Interviewer: What chemical problem does this site pose for a binder?

Designer: The target is Chey, a putative chemotaxis protein from Nitrosopumilus, and the sequence shown may be only one domain of it. The site is a mixed surface. Leucines, a phenylalanine and a valine want greasy partners, but threonines, a glutamate, lysines and exposed loop backbone sit among them. A binder has to cover the grease without leaving the polar groups unsatisfied. Everything we discuss, structures and binding outcomes alike, is computed rather than measured.

Interviewer: Here are the two chains, beginning with the target.
Target sequence: MNKKGTILVADDDSAVLDTTSTLLELFGFDVVQARNGLETISKYKEHKPGLVFLDVKMPKLDGYRTFFEIEKEFPDAKIIFMTAHADYSEWQKAKSKNALELIEKPYSAEKLKELAKKFYAKK
The binder is a 77-residue minibinder.
Starting binder sequence: RRRRRRSEEEEEEEEERERRRRTREGLLPQILEIFEAVFEKQEGENSEETEELLRKFKKLIREYRREIEEDEEAERQ

Co-folded model of the target and the binder:
Amino acid sequence: MNKKGTILVADDDSAVLDTTSTLLELFGFDVVQARNGLETISKYKEHKPGLVFLDVKMPKLDGYRTFFEIEKEFPDAKIIFMTAHADYSEWQKAKSKNALELIEKPYSAEKLKELAKKFYAKK
Amino acid sequence: RRRRRRSEEEEEEEEERERRRRTREGLLPQILEIFEAVFEKQEGENSEETEELLRKFKKLIREYRREIEEDEEAERQ
Repeated sequence: MNKKGTILVADDDSAVLDTTSTLLELFGFDVVQARNGLETISKYKEHKPGLVFLDVKMPKLDGYRTFFEIEKEFPDAKIIFMTAHADYSEWQKAKSKNALELIEKPYSAEKLKELAKKFYAKK
Repeated sequence: RRRRRRSEEEEEEEEERERRRRTREGLLPQILEIFEAVFEKQEGENSEETEELLRKFKKLIREYRREIEEDEEAERQ
């Protein structure tokens, strides 16, 4: 796997965050972590990642609100949602603003690799 | 004669590469199992068990990564 860009992983579950980040690093990506929606926005502005895996249920600012705040300033942001429960109404709004996918938890390592390879945009 | 020596070295390198591949194939299912197990643990009261899972996960990942790096280095030479 070649040197790549940066993927941002946002999840308030530290175990999920750590394992997902480690797998993405194994797949050849640099990873930036965020533990809540406000931190996600800050890290996005700082690192300008080529892809974001964004948990929906997070403290302070949930994933959908986080997406819309990022989209306002960065309409080309590449964001994939991860959720234990699909919220069809919020997802449809995000989809209309070019959110890439909605993935249900739990997801396999193979699914994670597939999504990263398919959707990562070179900077 | 040099051809025979070179052939023996190539055979040994192929056997080593094959052994590393088998090692990785043995590690991968364990890594995937722990990854999925993390989703089934609740945070908080069970954090000690989660920390142990994470420790095992990171150890297996280091071993897996080491085998890949050794393969890449051998091919470079």
I'll call the best design so far "the reference", which for now is this starting binder. Take F39M, near the end of the binder's first helix. Does the mutant show enhanced affinity over the reference?

Designer: Yes, the predicted affinity is enhanced, so M39 is carried forward. In the starting model F39 has no dependable position, so there is no old contact to compare. M39 settles against the target's V16, P106 and Y107. Perhaps methionine's flexible, greasy chain suits this uneven patch better than a rigid ring.

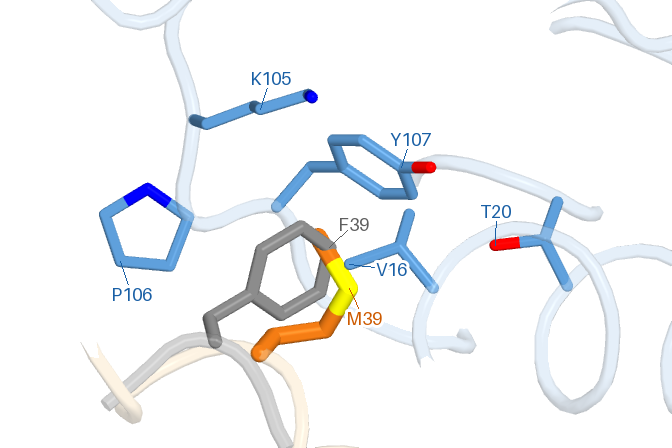
Close-up of F39M, with the old side chain in gray, the new one in orange and the target's V16, T20, K105, P106 and Y107 in blue. Throughout, dashed lines are the polar contacts of just the one model drawn; some don't hold up in repeat predictions, and the text doesn't count them.

Interviewer: E43F is in the loop after that helix. Would you expect it to loosen the binder's hold on the target?

Designer: Yes, the hold is predicted to loosen, and the reference stays as it was. E43 sits near the target's D12, two negative charges close together, so removing one might sound helpful. But F43 finds no dependable position in the model. A large greasy ring probably has little to gain beside an acidic residue.

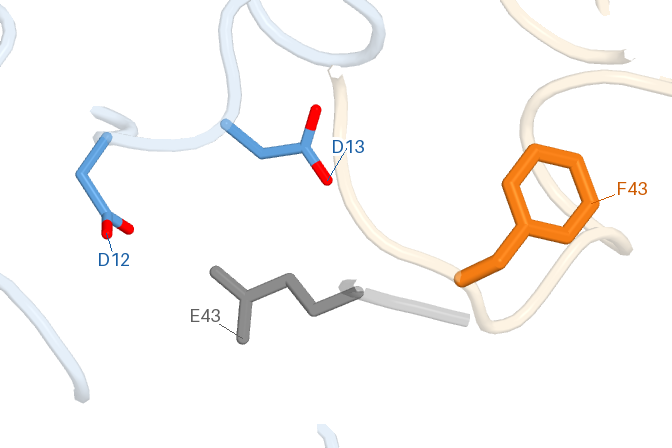
Close-up of E43F, with the target's D12 and D13 drawn.

Interviewer: Next is a double mutant, E40A/F57H, with one mutation on each of the binder's two helices. Does it hold on to the target more tightly?

Designer: Seemingly not; its predicted grip loosens, and the reference is kept. E40 rests against the target's P106, which the shorter A40 hardly reaches. F57 covers T19, T22 and L23 on the target, while H57 keeps only T19. Histidine is more polar than phenylalanine, which may suit L23 poorly, but the two mutations come together and the loss can't be divided between them.

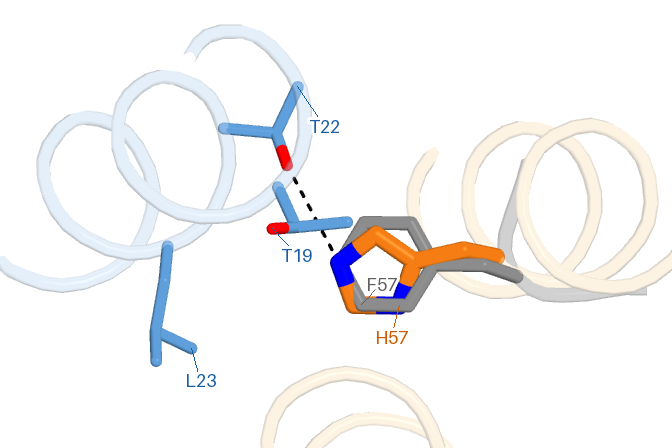
Close-up of F57H, with the target's T19, T22 and L23 drawn.

Interviewer: L32S puts a small polar residue in the first helix. Is the binder a worse binder after it than the reference is?

Designer: No, it is predicted to bind better, and by a large margin, so S32 joins M39 in the reference. L32 lies against the target's L23 and A109. S32 gives up L23 but stays on A109, hydrogen-bonding to its backbone and also to E110. Those are bonds leucine cannot make, which probably matters here. Nearby, L28 now meets E110, F35 meets L112 and E36 meets P106. The model also loses V38's contact with T19 and a salt bridge from R65 to the target's E25, so the gain comes despite some losses.

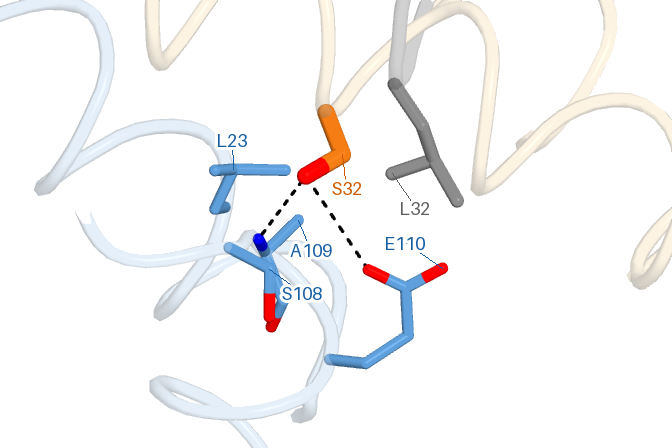
Close-up of L32S, with the target's L23, S108, A109 and E110 drawn.

Interviewer: Now E43F again, this time joined by Y64F on the second helix. Does the E43F/Y64F mutant show enhanced affinity over the reference?

Designer: No, its predicted affinity is comparable, and the reference stands. Neither residue at 43 has a steady target contact. At 64, both tyrosine and phenylalanine cover the target's L26, so the ring seems to matter more than the hydroxyl. R65 loses its own contact with L26, without a visible cost.

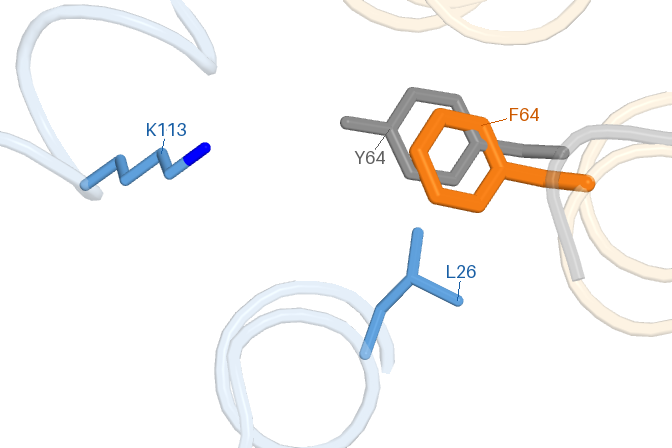
Close-up of Y64F, with the target's L26 and K113 drawn.

Interviewer: R6P is in the arginine-rich stretch at the start of the binder. Would you expect it to loosen the hold?

Designer: No, the hold is predicted to be unchanged, and the reference remains. Proline often disturbs a helix, but neither R6 nor P6 has a steady contact with the target. A change this far from the interface probably has little to disrupt there.

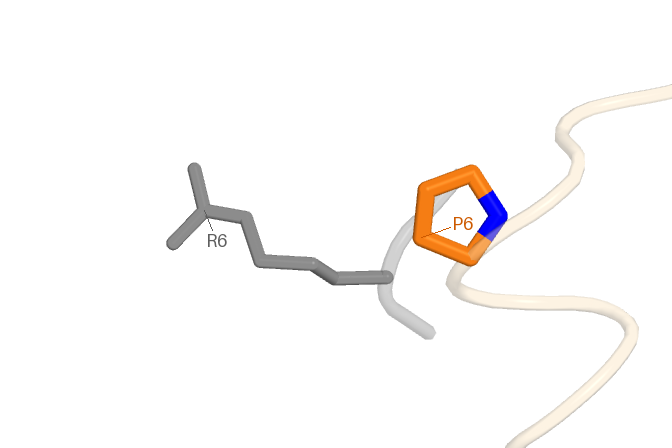
Close-up of R6P, with the old binder laid onto the new pose and no target residue close enough to be drawn.

Interviewer: Q42H/E43F changes two neighbours in the loop. Does this mutant hold on more tightly?

Designer: Seemingly not; its predicted grip loosens, so neither mutation is kept. That is instructive, because both residues gain contacts. H42 hydrogen-bonds to the target's D13 and touches A15, and F43 covers V16, K105 and P106. But the whole pose shifts. S32 loses A109 and L28 loses E110, while E36 picks up a hydrogen bond to A109's backbone, I31 reaches L26 and R65 pairs with E25. The new loop contacts may not repay what S32 and L28 give up.

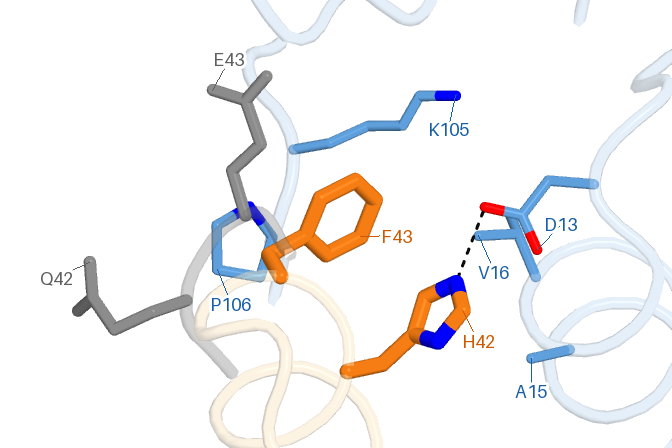
Close-up of Q42H/E43F, with the old binder laid onto the new pose and the target's D13, A15, V16, K105 and P106 drawn.

Interviewer: And E43F alone, on this same reference? Is it a worse binder?

Designer: No, it is predicted to bind about the same, and the reference is unchanged. Position 43 has no steady target contact before or after. E45 gains a hydrogen bond to the target's S14, with no clear benefit.

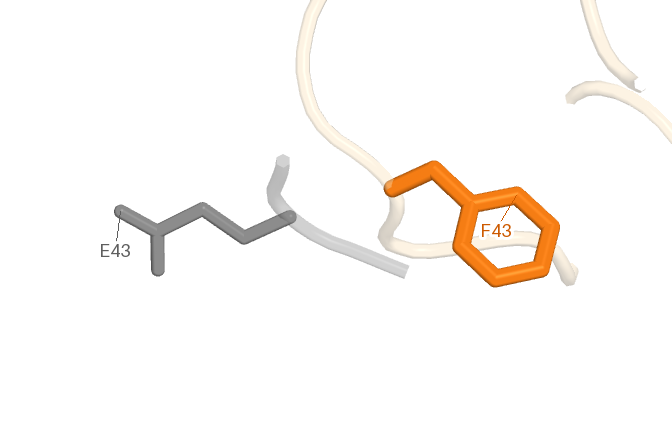
Close-up of E43F, with no target residue close enough to be drawn.

Interviewer: I61S/R62A changes adjacent residues on the second helix. Does the mutant show enhanced affinity over the reference?

Designer: Yes, enhanced, according to the prediction, so S61 and A62 join S32 and M39. The contacts don't readily explain it. I61 rests on the target's T22, whereas S61 only grazes T22 and L26. Position 62 has no steady contact either way. L28 does gain the target's F27, but nothing here shows which mutation deserves the credit.

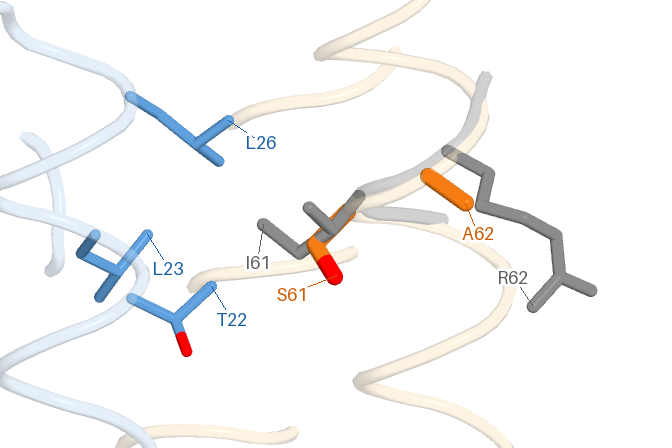
Close-up of I61S/R62A, with the target's T22, L23 and L26 drawn.

Interviewer: E16D/Y64F pairs a shortened acid on the first helix with the tyrosine change we've seen. Would you expect it to loosen the hold?

Designer: No, the predicted hold is unchanged, and the reference stays. Position 16 has no steady target contact as glutamate or aspartate. F64 covers L26 just as Y64 does, again consistent with the ring doing the work.

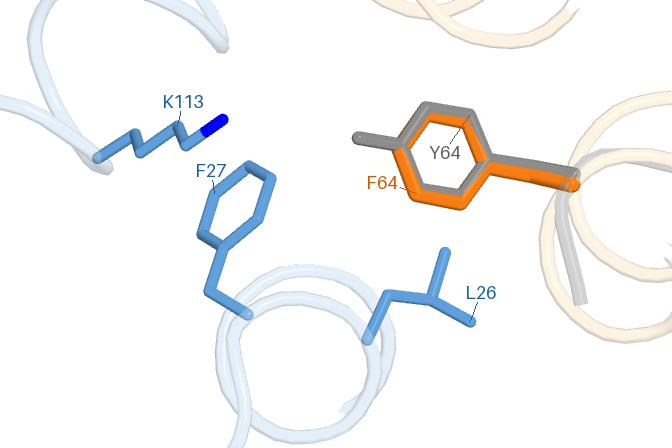
Close-up of Y64F, with the target's L26, F27 and K113 drawn.

Interviewer: E36D/Y64F shortens a different acid on the first helix. Does this mutant hold on more tightly?

Designer: Seemingly not; its grip is predicted to loosen, and the reference is kept. E36 lies along the target's P106, Y107 and S108. D36 keeps only S108, though it gains a hydrogen bond to A109's backbone. S32 loses its own bond to that backbone, and L28 loses F27 and E110. I31 gains L26 and R65 gains a salt bridge with E25. Position 64 still covers L26.

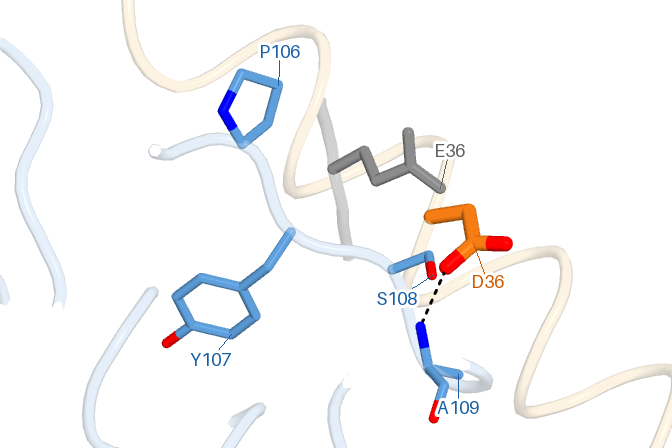
Close-up of E36D, with the target's P106, Y107, S108 and A109 drawn.

Interviewer: Then E36D on its own. Is it a worse binder than the reference?

Designer: Yes, it is predicted to bind worse, so E36 stays. The contact changes match those of the double mutant, which suggests that E36D can account for that loss without Y64F. Aspartate has the same charge but is one carbon shorter, probably too short to keep covering P106 and Y107.

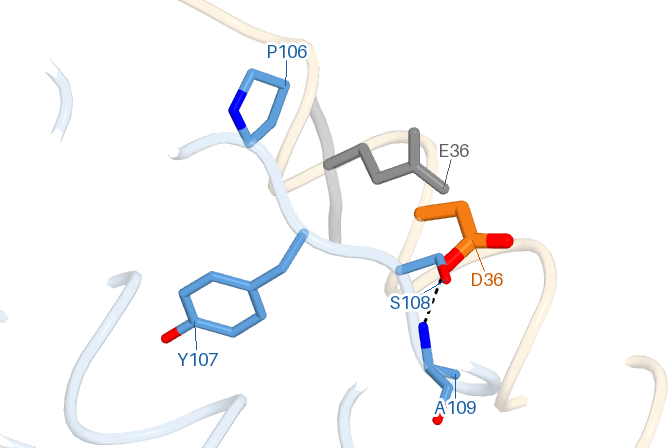
Close-up of E36D, with the target's P106, Y107, S108 and A109 drawn.

Interviewer: Q42H by itself, back in the loop. Does it show enhanced affinity over the reference?

Designer: No, the predicted affinity is comparable, and the reference stands. Neither Q42 nor H42 has a steady target contact, so there is little for the swap to change.

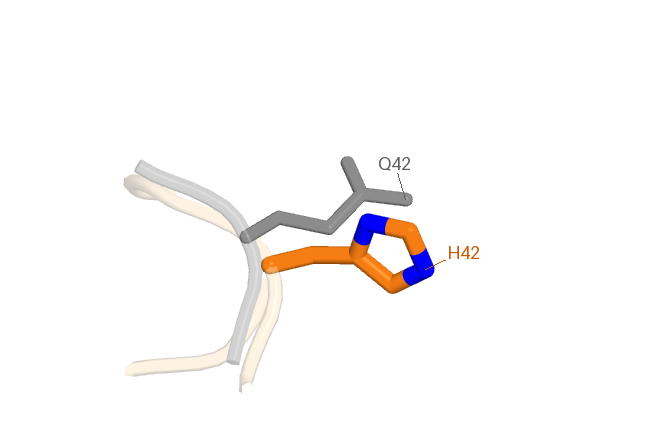
Close-up of Q42H, with no target residue close enough to be drawn.

Interviewer: E14R/Q42H adds a charge reversal on the first helix. Would you expect it to loosen the hold?

Designer: No, the hold is predicted to stay the same, and the reference with it. Position 14 has no steady target contact with either charge, and H42 only grazes the target's D13.

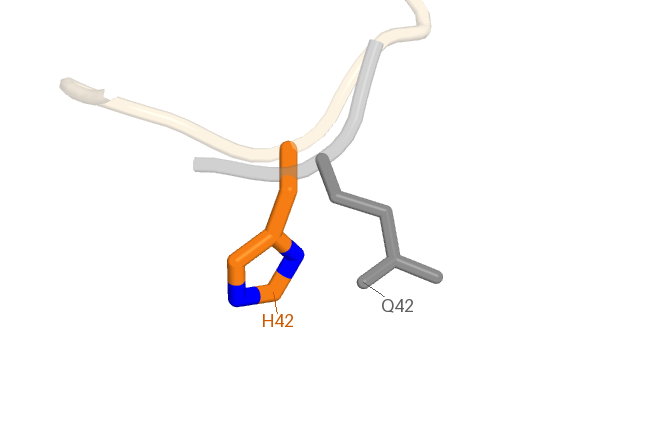
Close-up of Q42H, with no target residue close enough to be drawn.

Interviewer: Y64D replaces the aromatic ring with an acid. Does this mutant hold on more tightly?

Designer: Seemingly not; its predicted grip loosens by a large margin, and Y64 is retained. Y64 covers the target's L26, while D64 has no dependable position at all. A small, charged side chain is a poor partner for a leucine, which probably contributes.

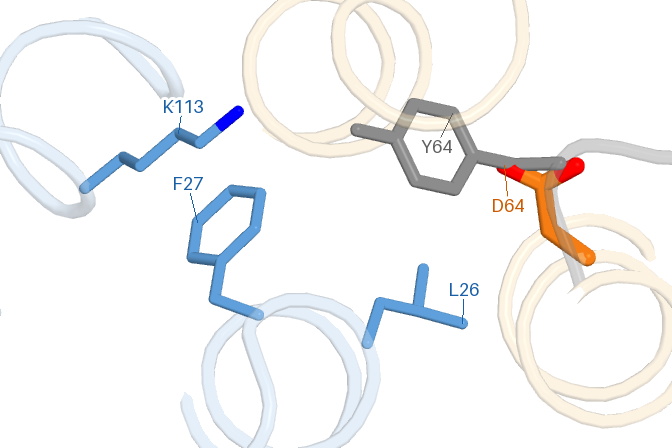
Close-up of Y64D, with the mutant laid onto the earlier design's pose and the target's L26, F27 and K113 drawn.

Interviewer: E36D/F57L combines the shortened acid with a new residue at 57. Is it a worse binder than the reference?

Designer: Yes, it is predicted to bind far worse, so the reference keeps E36 and F57. D36 brings the same losses as before. L57 still touches T19 and T22 but drops L23. E36D alone costs less, so F57L appears to add a penalty, perhaps because leucine lacks phenylalanine's broad ring. V38 gains T19, which doesn't rescue the mutant.

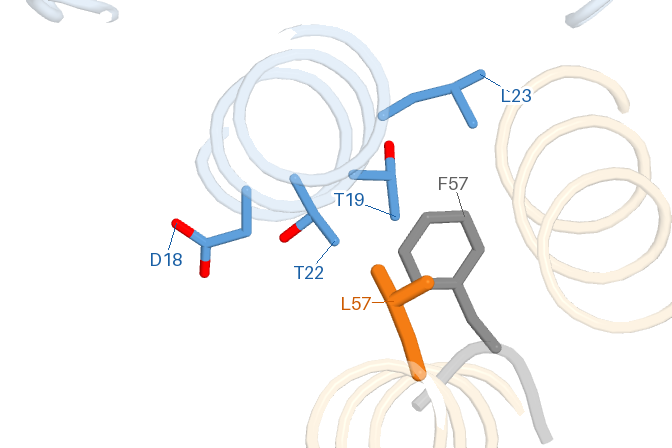
Close-up of F57L, with the target's D18, T19, T22 and L23 drawn.

Interviewer: And E43F alone on the current reference, which now has S61 and A62? Does it show enhanced affinity?

Designer: No, comparable affinity is predicted, and the reference is unchanged. E43 just grazes the target's K57, and F43 has no steady contact, so little is lost or gained.

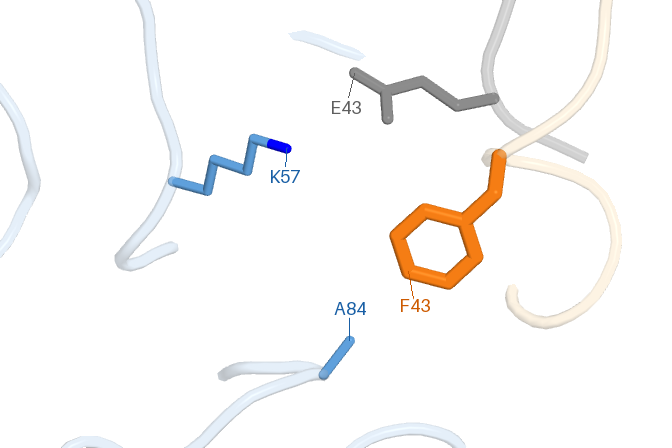
Close-up of E43F, with the target's K57 and A84 drawn.

Interviewer: So which design is the overall best?

Designer: The reference carrying L32S/F39M/I61S/R62A, which is predicted to bind far better than the starting binder.
Final binder sequence: RRRRRRSEEEEEEEEERERRRRTREGLLPQISEIFEAVMEKQEGENSEETEELLRKFKKLSAEYRREIEEDEEAERQ

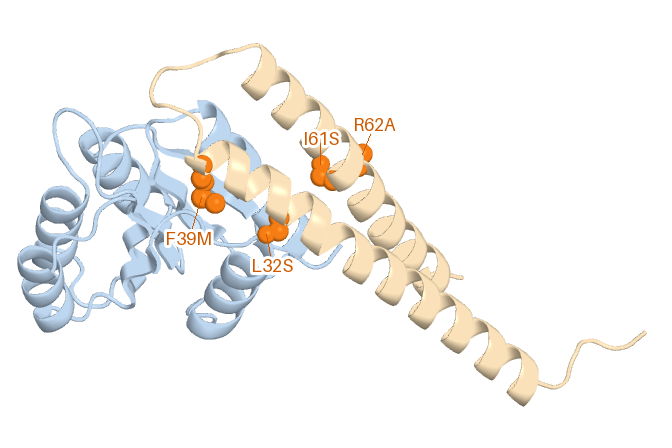
The whole final complex, with the target in pale blue, the binder in pale orange and the side chains that differ from the start as orange spheres.

Interviewer: What does this target want from a binder?

Designer: The predictions favor a first helix that mixes grease with well-placed polar groups. F35 sits at the centre, reaching from T19 and L23 to L112, though no mutation tests it. Position 32 favors a small hydrogen-bonding residue beside A109 and E110, and 39 a flexible greasy one against V16, P106 and Y107. Position 36 favors glutamate's full length over aspartate's.

On the second helix, 64 wants an aromatic ring over L26, with or without the hydroxyl, and not an acid. Position 57 seems to want phenylalanine against T19, T22 and L23, although both replacements there were tried alongside another mutation. The benefit at 61 and 62 is likewise shared, and E40's role is never isolated.

The predictions also advise against chasing contacts for their own sake. Phenylalanine at 43 never helps, and the loop pair that touches more of the target comes out worse as the contacts of S32 and L28 slip. Whether any of these designs really binds remains unknown.